# Side-chain changes in a minibinder against a PorT family protein

The target is a PorT family protein from a Flavobacteriaceae bacterium: MKKFQLFIAVALFGMTFAVAQDVSFAATAGYVSGHQKVESAGFEASGSESGVFVGGLADIAVSDKFHVQPELVFSAISDFNSLTMPIMAKFYVADSFNLQAGPTLNYVLEESGDETTNFGILVGGGAGYDFGDKWFAQARYNFQINDYYTGDASDTSNKINMLTIGVGYKFN

The starting design is a 64-residue helical minibinder: ESKGQRLERLKNEYIEAAKSGSPKAEELKEKLKEAFIEIHPKHIMKKLKKRLAEQFAEKVLEAQ

The two are predicted to dock like this:
Amino acid sequence: MKKFQLFIAVALFGMTFAVAQDVSFAATAGYVSGHQKVESAGFEASGSESGVFVGGLADIAVSDKFHVQPELVFSAISDFNSLTMPIMAKFYVADSFNLQAGPTLNYVLEESGDETTNFGILVGGGAGYDFGDKWFAQARYNFQINDYYTGDASDTSNKINMLTIGVGYKFN
Amino acid sequence: ESKGQRLERLKNEYIEAAKSGSPKAEELKEKLKEAFIEIHPKHIMKKLKKRLAEQFAEKVLEAQ
């Protein structure tokens, strides 16, 4: 799958960039809630389901107050397991508090059909808080901007927005 | 027949059966719910499948 290979290539590029900058590496884990809206034949149904996530990240300090933070995250929601790559811009508005914004690339690991894609593109933001040098917390809300439905039926769509709340630990 | 065409056909058959009081209405409702799930295979979260399919079928009938 070219899209999966592109996803992996972007993640590897971020790791290469991280070696050239002032970088911290961290593990992260937390809670994810997906709010799913499904439209078929012009009628919409929606609901939410939650799960957990675990992953790693590179926190790249471009300057004292501006960081870029690529992440590679496994998200587990029943029948919707995903490999997710947030790429967040982080702006420290106080010594330990940052605001975040950026894209998230999502690849659903479940089998898809002829009229569905495994690839999700989301945009969103959030906030983070550092507890000293090692531990931090962050929360985000991401809106899906593409559609998992790729077929020709009009008034048909399947989108999932994501809330994440997690903690992380920096190794260095 | 595409999955979208099947869904649209079952939607119309269900509406007709429900309006006429046909004993087939309940069978057609269940088929409609299955067609809804099939158009989005494995991309409806597990705990939502039955609930969203029921919600969809209810909204279809309410609009009549």

The site spans target strands and neighbouring loops. The binder's third helix lies along target Phe43 to Glu49, its first two helices meet target Ser40, and the loop before its third helix reaches target Gln36, Ser112 and Asn158. All structures and effects on binding are computational predictions, not measurements. Each variant is made from, and compared with, the incumbent, the best design so far.

## 1. Lys59→Phe

Binder Lys59, in the third helix, hydrogen-bonds to the backbone of target Glu44. Changing it to phenylalanine produces looser predicted binding than the incumbent's. The new residue cannot be placed reliably, but its side chain cannot donate that bond, which may explain the loss.

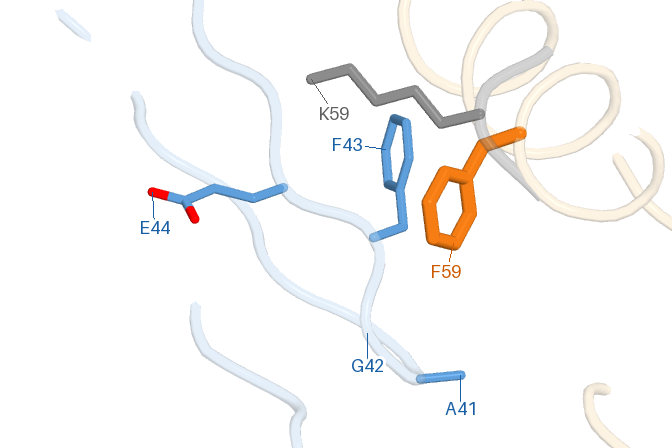
Lys59→Phe near target Phe43 and Glu44, with the old side chain gray, the new one orange and target residues blue. Dashes in these pictures mark polar contacts in a single prediction; the discussion ignores those that don't recur across predictions.

## 2. Phe56→Ala

Binder Phe56, also in the third helix, rests against target Ser40 and Phe43. Carrying alanine here, the binder is predicted to underperform the incumbent. The new contacts are uncertain; removing the ring probably sacrifices useful packing.

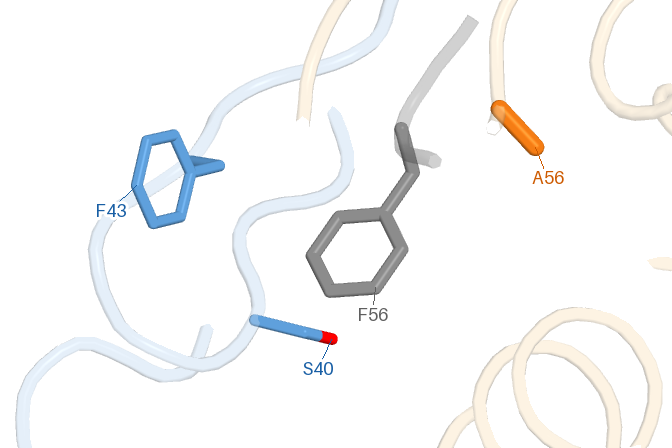
Phe56→Ala, superimposed on the earlier pose, with target Ser40 and Phe43.

## 3. Lys47→Met

Near the start of the third helix, binder Lys47 lies against target Glu49. The methionine variant's predicted affinity is lower than the incumbent's. Met47 still touches Glu49, so the contacts alone offer no explanation, although losing a positive charge beside a carboxylate could matter.

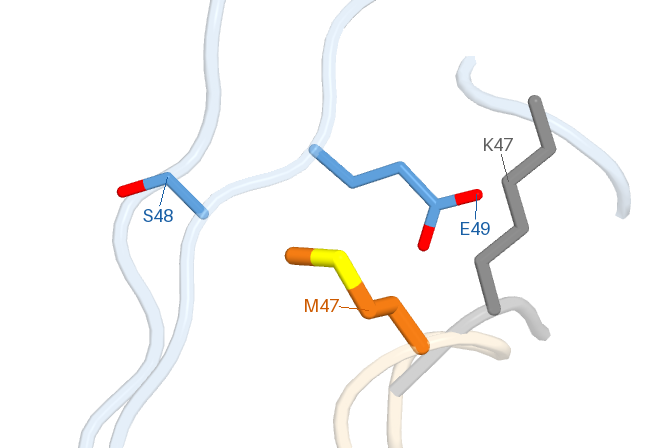
Lys47→Met beside target Ser48 and Glu49.

## 4. Lys59→Glu

This change reverses the charge of the binder residue bonded to target Glu44's backbone. Following Lys59→Glu, the binder is expected to bind more weakly. No dependable placement emerges. Like phenylalanine, glutamate lacks a side-chain donor, again suggesting that the hydrogen bond matters.

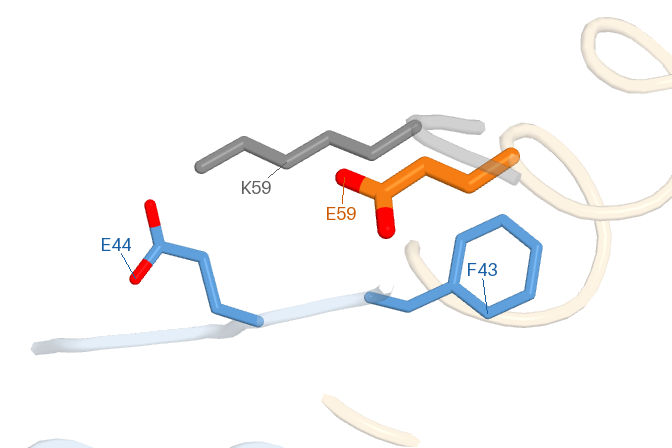
Lys59→Glu beside target Phe43 and Glu44.

## 5. Leu7→Met, Lys59→Gly and Ala63→Asp

Binder Leu7, in the first helix, touches target Ser40; in the third, Lys59 bonds to target Glu44 and Ala63 meets target Phe43. Together the changes produce looser modelled binding. Met7 and Asp63 keep their partners, while Gly59 only grazes Phe43. The missing hydrogen bond is a plausible but unisolated cause.

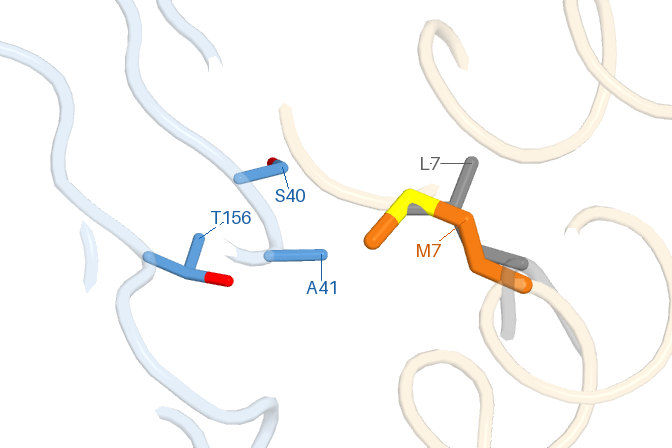
Leu7→Met with target Ser40, Ala41 and Thr156.

## 6. Leu7→Tyr, Lys11→Ala and Phe56→Asn

Binder Leu7 contacts target Ser40, nearby Lys11 brushes target Ala41 and Phe43, and Phe56 covers target Ser40 and Phe43. With all three changes, the binder is predicted to underperform the incumbent. The pose shifts: Tyr7 and Ala11 make no lasting contact, Asn56 retains only Phe43, and binder Phe36 leaves target Val38 and Ser40. New contacts from the binder's loop apparently fail to compensate.

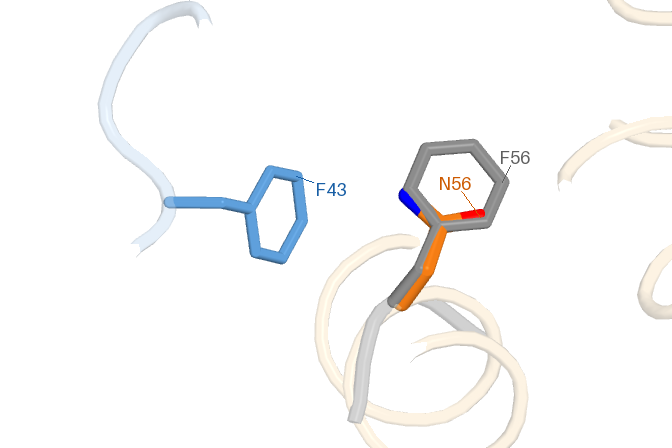
Phe56→Asn beside target Phe43, with the old binder superimposed on the new pose.

## 7. Met45→Pro, Leu48→Phe and Leu52→Phe

Binder loop residue Met45 nestles among target Gly34, Glu49, Ile77, Phe80 and Ile160, and its backbone bonds to Gln36. The two third-helix leucines cover target Ala45 to Glu49. This variant's computed affinity is far lower than the incumbent's. None of the new residues is placed with confidence. Proline may disrupt the backbone bond and the rings may crowd the strand, but their effects cannot be separated.

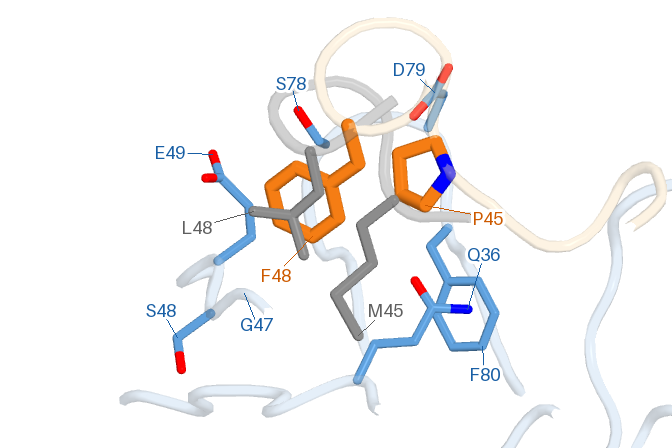
Met45→Pro and Leu48→Phe near target Gln36, Gly47, Glu49 and Phe80.

## 8. Glu8→Ile, Lys47→Glu and Leu52→Gln

Binder Glu8, in the first helix, scarcely reaches target Ala41; Lys47 meets target Glu49, and Leu52 target Ala45 and Ser46. Following these changes, predicted binding is weaker, and the starting design remains the incumbent. The new geometry is uncertain, though repulsion between binder Glu47 and target Glu49, or poorer packing by glutamine, could contribute.

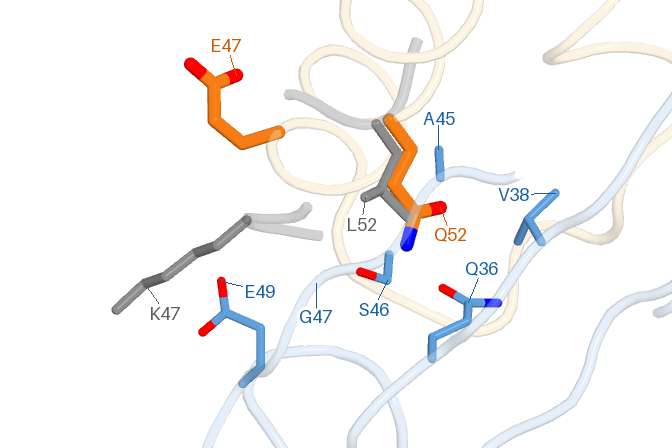
Leu52→Gln and Lys47→Glu near target Val38, Ala45, Ser46 and Glu49.

## 9. Lys42→Gly

Binder Lys42 sits in the loop, against target Glu111. Changing it to glycine produces much tighter predicted binding, and this variant becomes the incumbent. Gly42 only skims target Phe80, Glu110 and Glu111; binder His40 loses its bond to target Ser40, and Met45 its contact with target Glu49. The contacts therefore do not explain the gain. Glycine may let the loop adopt a less strained conformation.

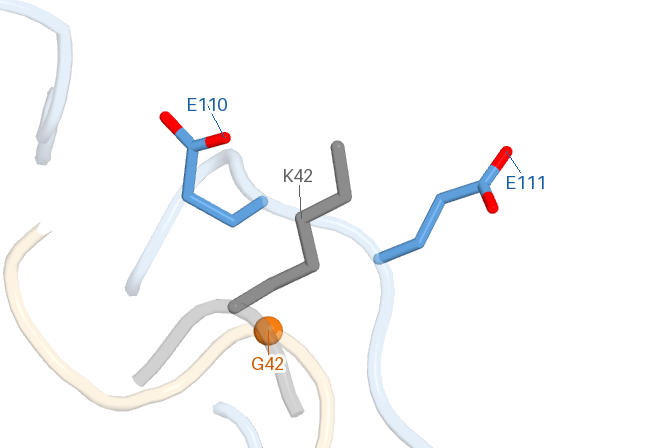
Lys42→Gly beside target Glu110 and Glu111.

## 10. His43→Met

Binder loop residue His43 lies against target Val108, Ser112 and Tyr148 and bonds to Thr117's backbone, while its own backbone bonds to target Gln36 and Asn158. Carrying methionine, the binder is predicted to outperform the incumbent, and the change is kept. Met43 trades the Thr117 bond for packing against Thr116 and preserves the rest. Binder Ile39 also gains contact with target Tyr149, and Lys46 a salt bridge to target Glu110. A flexible, nonpolar side chain probably fits better beside valine and tyrosine.

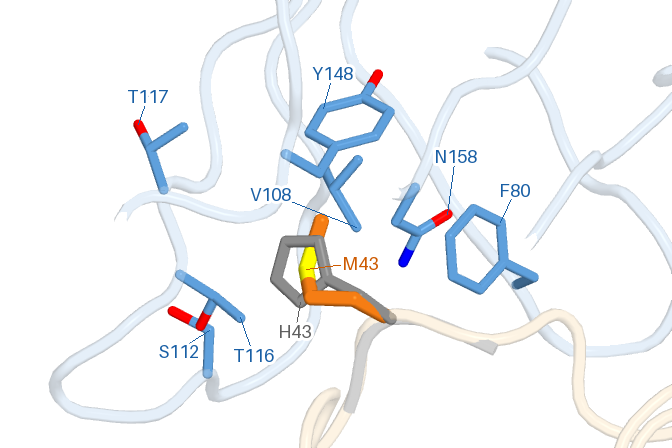
His43→Met among target Val108, Ser112, Thr116, Thr117 and Tyr148.

## 11. Pro41→Asp

Binder loop residue Pro41 makes only glancing contact with target Glu111 to Gly113 and Thr116. The aspartate variant's predicted affinity seems about the same, so the incumbent stays. Asp41 meets Gly113, and its backbone bonds to Thr116. Binder His40 gains bonds to target Glu39 and Ser40 but loses packing against Tyr149 and Asn158, so gains and losses may cancel.

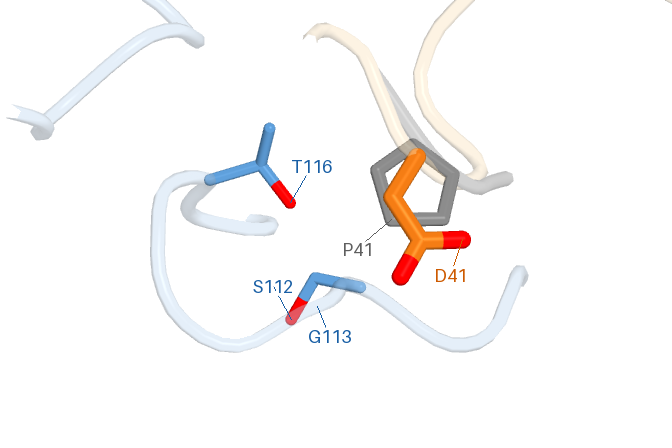
Pro41→Asp with target Ser112, Gly113 and Thr116.

## 12. Ala63→Ser

Binder Ala63 touches target Phe43 from the end of the third helix. Following Ala63→Ser, the binder is expected to bind about as strongly as before, and the change is not kept. Ser63 maintains the contact, suggesting that either small side chain fits.

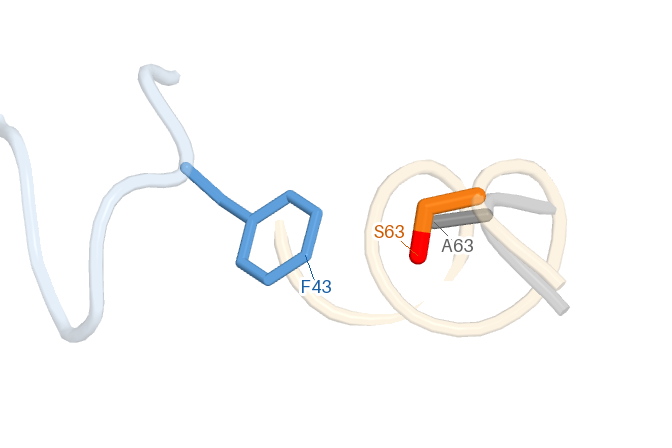
Ala63→Ser beside target Phe43.

## 13. Ile39→Gln, Pro41→Asp and Glu62→Ala

Binder Ile39, in the second helix, rests on target Tyr149; Pro41 brushes the target loop around Gly113, and Glu62, in the third helix, has no persistent partner. The changes produce tighter modelled binding, and all three are carried forward. Gln39 hydrogen-bonds to target Ser40, Asp41 meets Gly113, and Ala62 stays out of steady contact. Binder His40 gains bonds to target Ser40 and Glu39's backbone. Because Pro41→Asp alone is about neutral, Gln39's bond is a plausible contributor, but neither Ala62 nor a joint effect is excluded.

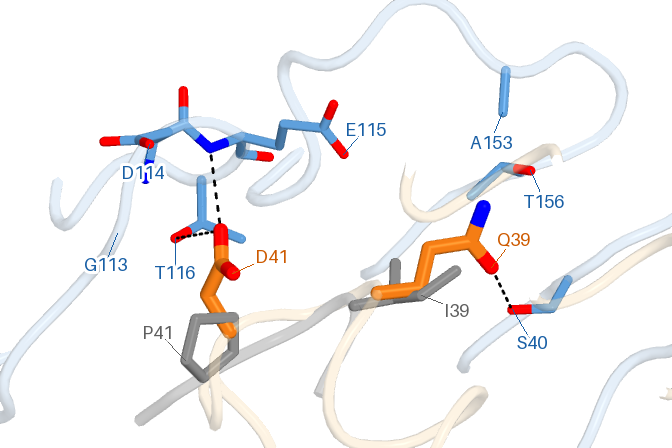
Pro41→Asp and Ile39→Gln near target Ser40, Gly113, Thr116 and Thr156.

## 14. Met43→Gln, Lys47→Arg and Leu52→Pro

Binder Met43 fills the space by target Val108 and Tyr148, Lys47 touches target Glu49 and bonds to Ser78, and Leu52 covers target Val38, Ala45 and Ser46. With these changes, the binder is predicted to fall far short of the incumbent. Gln43 keeps the backbone bonds and adds one to target Thr117, but packs only against Ser112. Arg47 keeps Glu49 but loses Ser78, and Pro52 makes no stable contact. Lost nonpolar packing and a proline-distorted helix are both plausible causes.

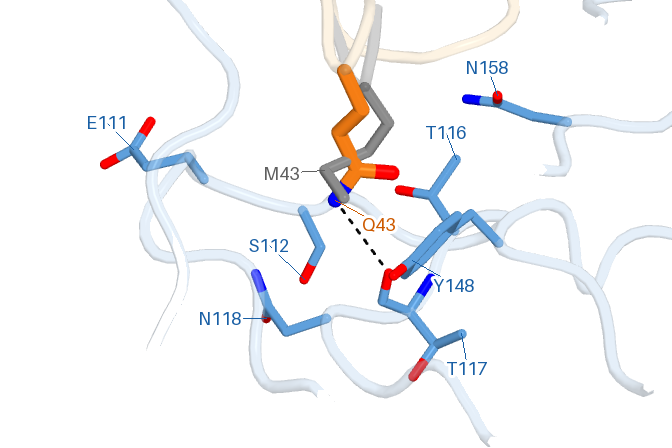
Met43→Gln among target Ser112, Thr117, Tyr148 and Asn158.

## 15. Lys11→Gln, Lys46→Leu and Phe56→Gln

Binder Lys11 now contacts target Ala41, Lys46 forms a salt bridge with target Asp79 from the start of the third helix, and Phe56 covers target Ser40 and Phe43. This variant's computed affinity is far lower than the incumbent's. Gln11 meets Phe43, Leu46 has only a backbone bond to target Glu49, and Gln56 loses steady contact. Removing both the salt bridge and the aromatic packing probably contributes, in unknown proportions.

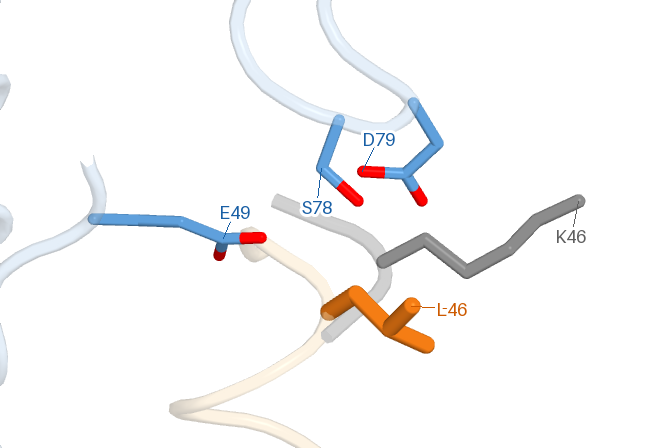
Lys46→Leu with target Glu49, Ser78 and Asp79.

## 16. Gln39→Phe

Binder Gln39 hydrogen-bonds to target Ser40. Following Gln39→Phe, predicted binding is weaker, and glutamine stays. Phe39 lies against target Tyr149 and Thr156 instead, while binder Leu7 loses Ser40 and binder His40 loses target Glu39 and Tyr149. Isoleucine here also touches Tyr149, so the polar link to Ser40 appears more useful than nonpolar packing.

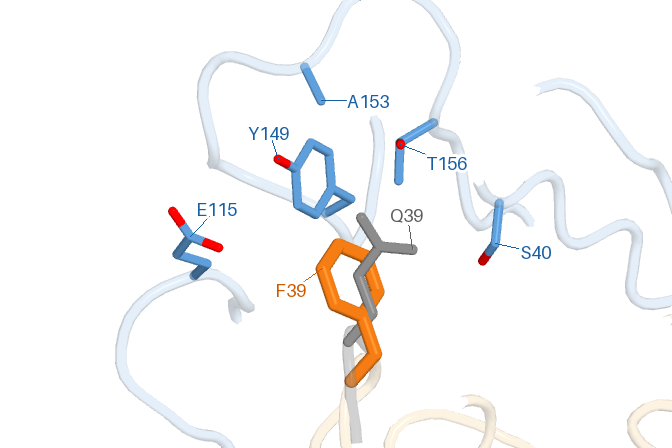
Gln39→Phe with target Ser40, Tyr149 and Thr156.

## The resulting design

The best design is variant 13, which carries Ile39→Gln, Pro41→Asp, Lys42→Gly, His43→Met and Glu62→Ala. Its interface is confidently modelled, and its predicted binding is far better than the starting design's.

Its sequence is: ESKGQRLERLKNEYIEAAKSGSPKAEELKEKLKEAFIEQHDGMIMKKLKKRLAEQFAEKVLAAQ

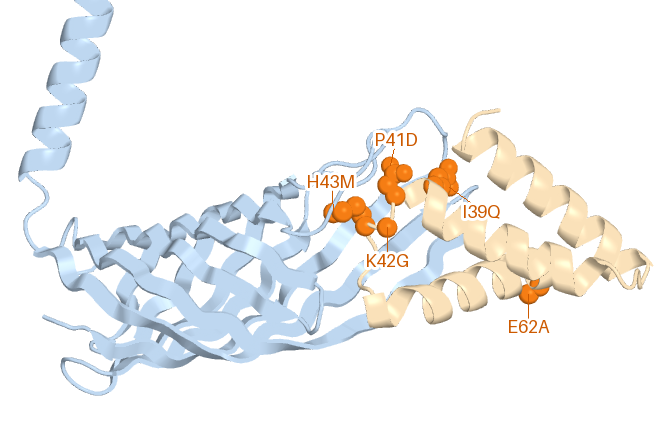
The final complex, with the target pale blue, the binder pale orange and side chains that differ from the start as orange spheres.

## What the target wants from a binder

In the binder's loop, the predictions favor glycine at 42 and methionine at 43, each supported by a single change. The backbones of Met43 and Met45 bond to target Gln36, while their side chains meet nonpolar patches. Just before the loop, glutamine at 39 is preferred to phenylalanine and joins His40 in bonding to target Ser40.

Along the third helix, they favor Lys47 beside target Glu49, aromatic Phe56 against target Phe43, and Lys59 as a donor to target Glu44's backbone; alanine or serine serves at 63. Met45, Lys46, Leu48 and Leu52 also seem worth preserving, although the evidence comes from combined changes. The predictions argue against removing the ring at 56 or the lysines at 47 and 59 and, more tentatively, against proline at 45 or 52.